# Side chains at the interface of a minibinder and a Triticinae RING protein

The starting design was a 75-residue minibinder, two helices joined by a short loop, modelled against a RING-type domain-containing protein from Triticinae. All structures and outcomes here were computational predictions rather than measured results.

Target sequence: MDSVDQDRLEDEAMIETRRRWRWSQEQIDEFLRERTRDREELRQELAAELRERESMEYERRHRDRASGPAMLDLFIPSVGETREQTCGVCLEDFLEGGKKLRRMPCYHSFHQRCIFDWLRFNRRCPVCRFAITSVEEQRALDRAKAEAPATCGDRSEPAKRPRQNPATD

Starting binder: MTEALRKQDIFVPNLDYRDLDRKIKRSMKRYYRKLIKLEPGSKEMLEIQQKHAKFAKESKKKLKQIQKQIRELES

The binder's first helix lay along the target's helices. Binder V12 and L15 rested around target M14, and a run of salt bridges followed, including binder D16 to target R18 and binder K23 to target E34 and D38. At the turn, binder P40 sat against target W118, P126 and R129. The second helix ran back past the target loop spanning G88 to E92. This design served as the current lead until a variant scored above it.

## The target's loops and the binder's turn

Round 1 made the substitution H52V in the second helix, and the calculation strongly disfavored it. H52 had held no consistent contact with the target, yet the valine variant could not be placed with confidence. The contacts did not explain this, although valine's branched side chain is generally a poor fit for a helix.

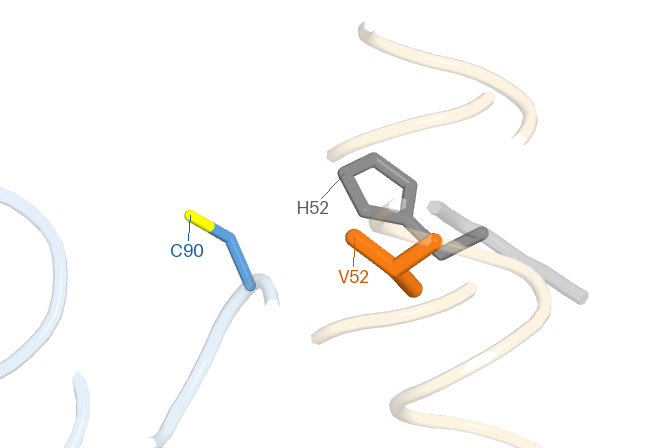
H52V near target C90, laid onto the earlier pose, with the old side chain in gray, the new one in orange and target residues in blue. Each close-up shows one of several predicted models, with close polar atoms joined by dashes; the text counts only contacts that most of the models share.

Round 2 combined P40I+A56K, in the turn and second helix, and scored far below the current lead. P40 had nestled against target W118, P126 and R129, with a backbone hydrogen bond to R129, whereas A56 had only grazed target E92. No reliable pose remained. Losing a rigid proline could have loosened the turn, but this round could not separate the two substitutions.

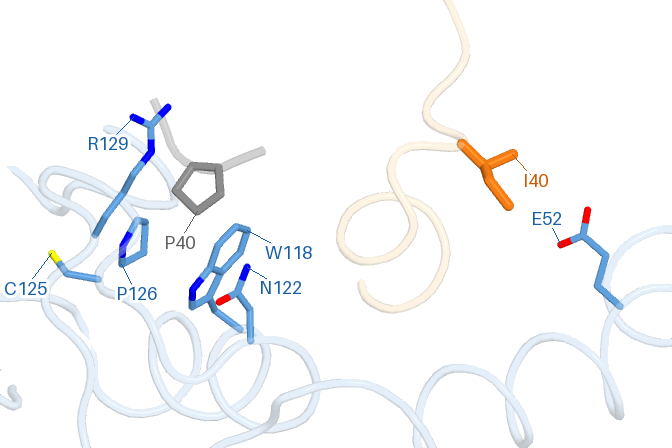
P40I laid onto the earlier pose, with target residues including W118, P126 and R129.

## The middle of the first helix

In round 3, D16Q had a large negative predicted effect. Binder D16 had formed a salt bridge with target R18, and with glutamine there the binding mode became uncertain. Glutamine can still hydrogen bond but is longer and neutral, which suggested that the negative charge mattered opposite this arginine.

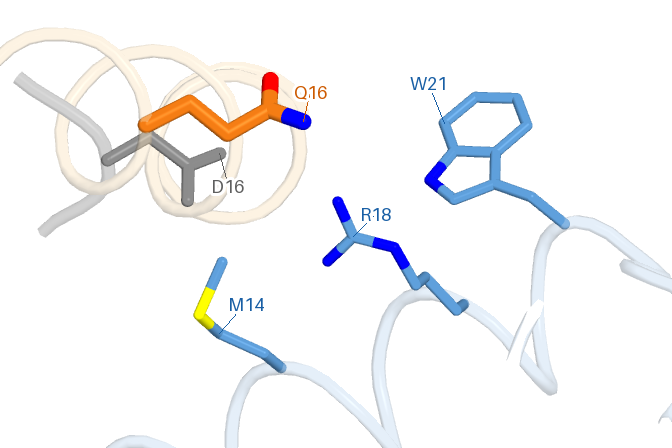
D16Q with target M14, R18 and W21.

Round 4 tried L15F, which was predicted to be very harmful. The leucine had packed against target E10 and M14, and the variant had no well-defined placement. Both side chains are hydrophobic, so the likely difficulty was shape: a broad, rigid ring may not have fitted the leucine's space.

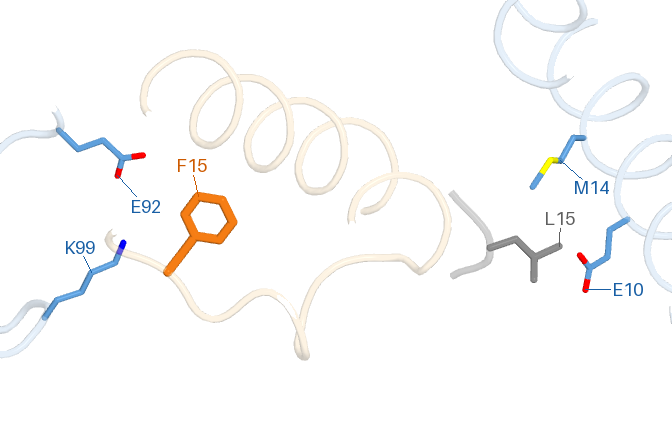
L15F laid onto the earlier pose, with target E10, M14, E92 and K99.

Round 5 paired R26E+K37G, farther along the same helix, and was heavily disfavored. R26 had leaned on target L42, while K37 had only brushed target E59 and R63. The variant gave no trustworthy complex. A glutamate could have been repelled by nearby target D38 and E41, and a glycine could have frayed the helix end, but neither substitution was tested alone.

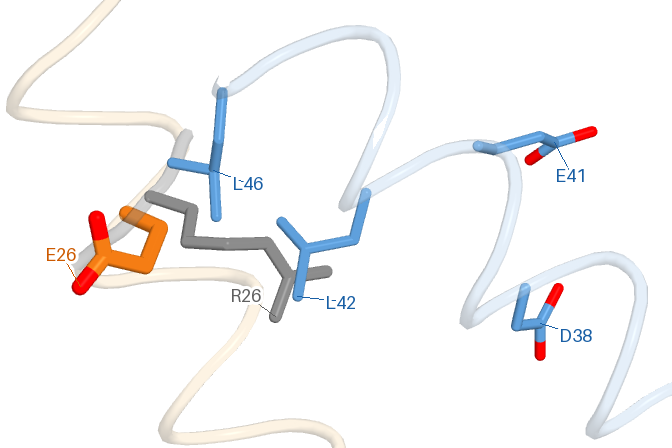
R26E with target D38, E41, L42 and L46.

Round 6 introduced D16W+Q69V and scored far below the current lead. It removed both the aspartate that paired with target R18 and a second-helix glutamine that lay against target W21, leaving no dependable pose. Given round 3, the lost charge may have been enough, so the effect of Q69V remained unknown.

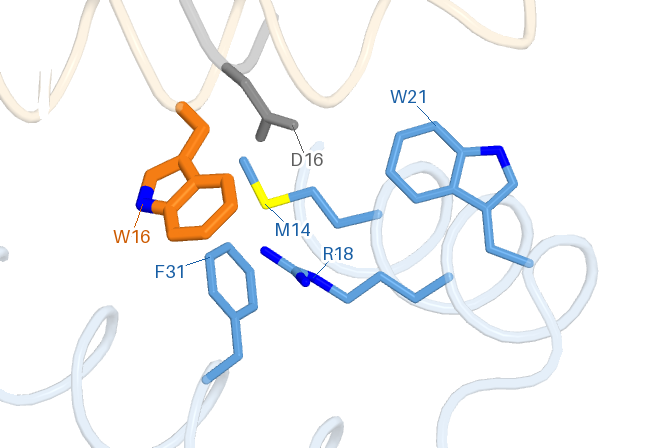
D16W with target M14, R18, W21 and F31.

## The first helix, from its N-terminus to the target's V89 loop

In round 7, M28Y was favored by the calculation. Binder M28 had lacked a steady partner, whereas the tyrosine hydrogen bonded to target E92. Its reach and hydroxyl group plausibly let an idle position engage the target loop. M28Y was carried forward in the current lead.

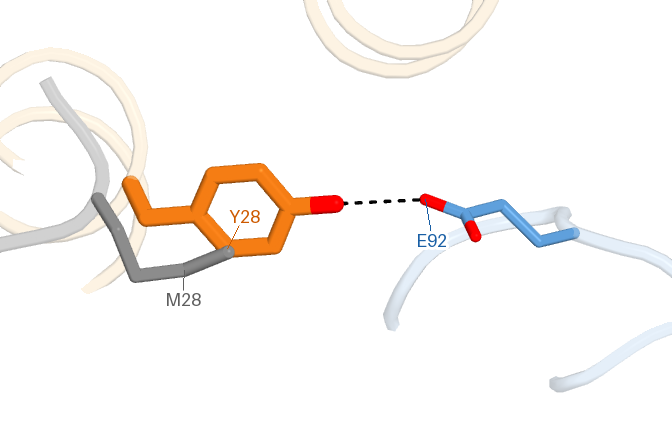
M28Y with target E92.

Round 8 tested I10F, and the predicted effect was neutral. In the starting model, I10 had touched target L9 and A13. The phenylalanine made no lasting contact, while binder P13 gained packing against target W21. The changes may have offset each other, or position 10 may have contributed little. The substitution was not kept.

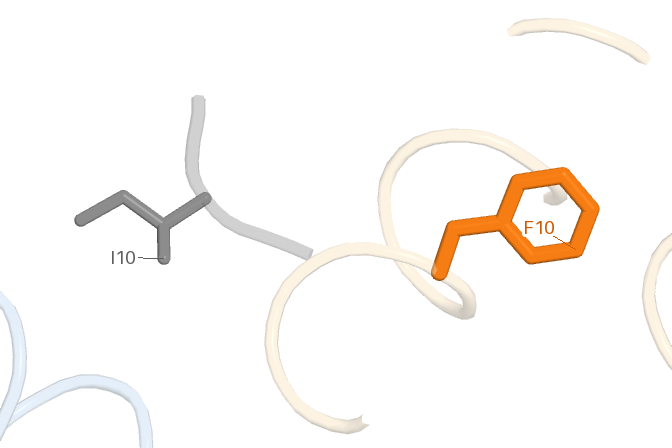
I10F with the old binder laid onto the new pose and no target residue close enough to draw.

Round 9 brought Y31R, which the calculation strongly disfavored. Binder Y31 had hydrogen bonded to the backbone of target V89, and the arginine variant could not be positioned reliably. Arginine can also donate hydrogen bonds, so the trouble may have been placing a charge against the largely nonpolar target V89 and C90.

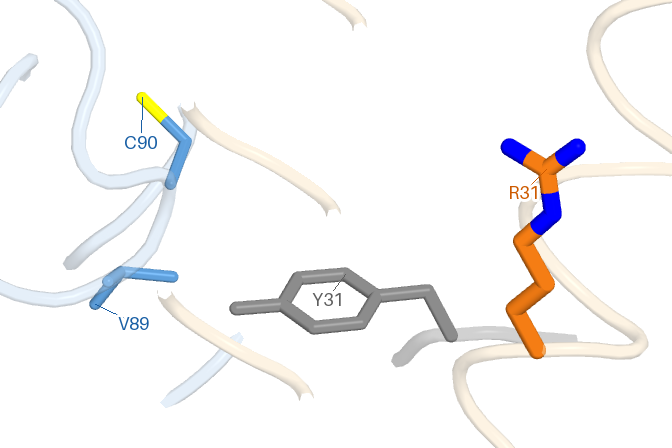
Y31R laid onto the earlier pose, with target V89 and C90.

In round 10, L5Y, near the binder's N-terminus, scored about level with the current lead. Leucine had only skimmed target R20, and tyrosine found no stable contact. The ring apparently added nothing where there had been little to lose, and it was not retained.

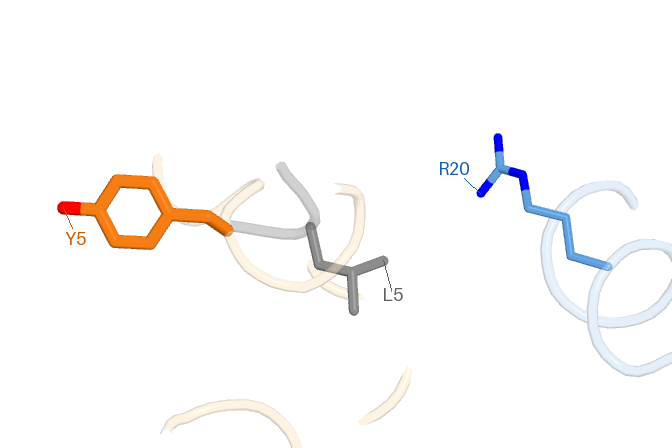
L5Y with target R20.

Round 11 made V12F, with a strongly negative predicted effect. Binder V12 had fitted against target A13, M14 and T17, but phenylalanine kept only T17. The helices probably approached too closely here for a large ring. Binder K60 also ceased to sit near the like-charged target K99, but any relief did not make up the loss.

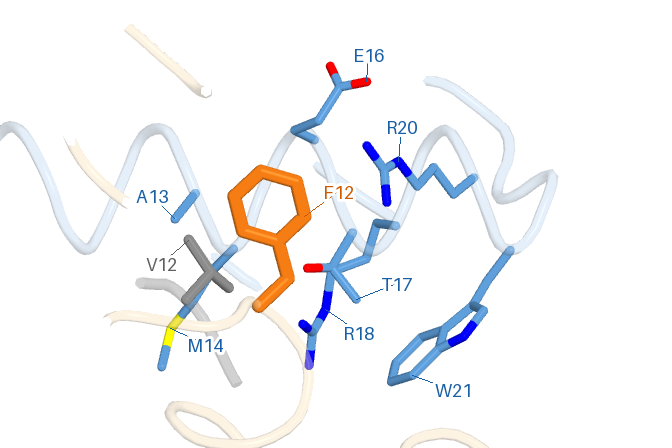
V12F with target residues including A13, M14, T17 and W21.

Round 12 tried L5E, which was predicted to be helpful. Where leucine had hardly reached target R20, glutamate packed against it and formed a salt bridge. Binder Q8 also settled against target A13, hydrogen bonding to its backbone and to target E16. Farther away, binder Q49 lost its hydrogen bond to the target V89 backbone, and binder K60 no longer lay close to target K99. Since tyrosine had made no difference at position 5, charge pairing seemed a better explanation than size. L5E joined M28Y in the current lead.

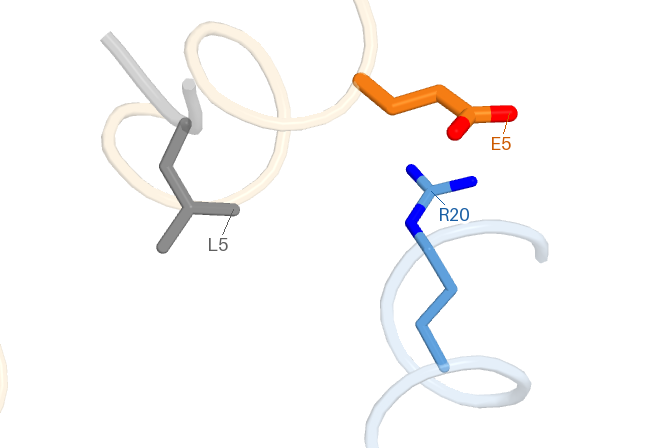
L5E with target R20, the old binder laid onto the new pose.

## The surface around target C90, L91 and W118

Round 13 combined Y31M+Y32F, late in the first helix, and scored above the current lead. At binder position 31, a hydrogen bond to the target backbone gave way to methionine packing against V89 and C90. Binder Y32 had lain against target V89 and D117, while F32 met D117, W118 and F121. Binder Y28 also changed partners, giving up target E92 to hydrogen bond with D117 and rest against C90 and C114. Binder L35 lost its contact with target W118, and binder E39 lost a salt bridge to target R124.

Nonpolar side chains plausibly suited this hydrophobic, partly aromatic patch, a reading consistent with Y31R in round 9. Neither substitution could be credited alone, and both were carried forward.

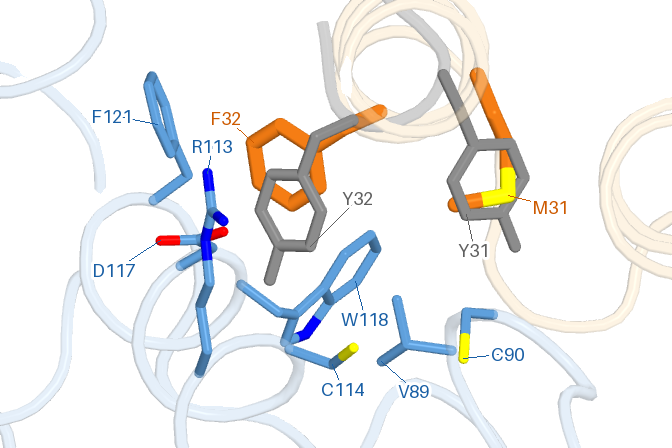
Y31M+Y32F with target residues including V89, C90, D117, W118 and F121.

Round 14 placed L46K+Q49V in the second helix, and the predicted effect was negative. L46 had made only glancing contact with target L91, and lysine had no steady partner. In the current lead, Q49 hydrogen bonded to the backbone of target G88 and V89 and packed against L91. Valine touched target C90 and L91 but could not supply those bonds. Binder M31 lost its packing with target V89 and C90, and binder H52 with C90, although binder L35 regained target W118. Losing the glutamine's hold on the loop was a plausible cause, but L46K could not be excluded. The pair was dropped.

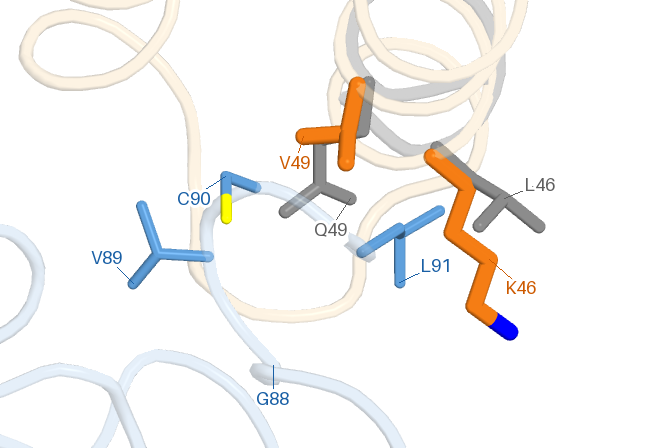
L46K+Q49V with target G88, V89, C90 and L91.

In round 15, Q50M, also in the second helix, was predicted to be harmless but brought no gain. Glutamine and methionine each only grazed target L91, suggesting a peripheral position with little preference between them. The current lead was unchanged.

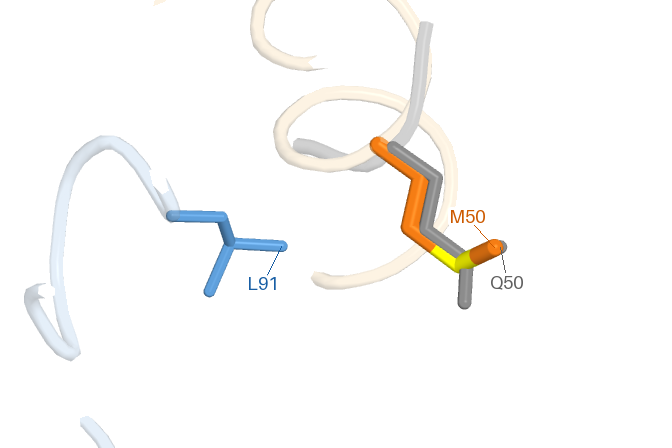
Q50M with target L91.

Round 16 tested P40I alone, and it was predicted to be very harmful. Proline had held the binder's turn against target W118, P126 and R129, with its backbone hydrogen bonded to R129. Isoleucine left no convincing pose, so the damage seen in round 2 probably did not require A56K. Because isoleucine is also nonpolar, proline's compact ring and restricted backbone were the likely assets.

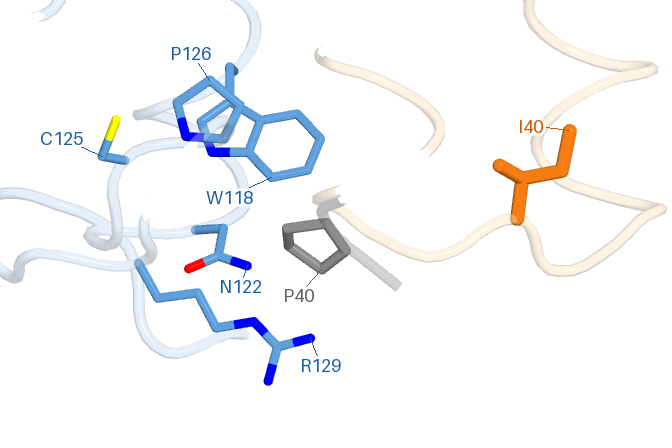
P40I laid onto the earlier pose, with target W118, N122, C125, P126 and R129.

## The interface as a whole

The best design was the one from round 13. It carried L5E+M28Y+Y31M+Y32F, scored far above the start and had a confidently predicted interface.

Final binder: MTEAERKQDIFVPNLDYRDLDRKIKRSYKRMFRKLIKLEPGSKEMLEIQQKHAKFAKESKKKLKQIQKQIRELES

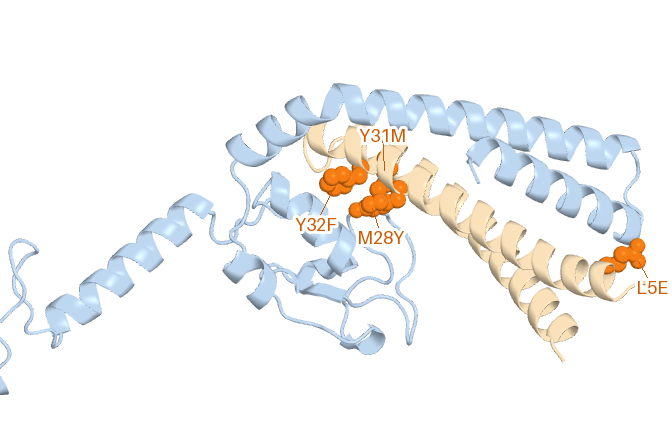
The whole final complex, with the target in pale blue, the binder in pale orange and side chains that differ from the start as orange spheres.

Along the target's helices, the predictions favored matched charges and modest hydrophobic side chains. Acidic binder residues at 5 and 16 suited target R20 and R18, while V12 and L15 suited the surface around target M14. Binder R18, D19, K23, R30 and R33 extended the modelled salt bridges, though they were never varied.

Around target C90 and W118, the predictions favored a binder tyrosine at 28, able both to pack and to hydrogen bond, the nonpolar pair M31 and F32, and proline at 40. They also favored keeping binder H52, which in the final model touched target C90 and hydrogen bonded to E92, and, less certainly, binder Q49 against the target loop's backbone.

Binder positions 10 and 50 tolerated the replacements tried. The calculation argued against phenylalanine at 12 or 15, removing the charge at 16, arginine at 31, isoleucine at 40 and valine at 52. R26E+K37G and L46K+Q49V were also disfavored, though they were judged only as pairs.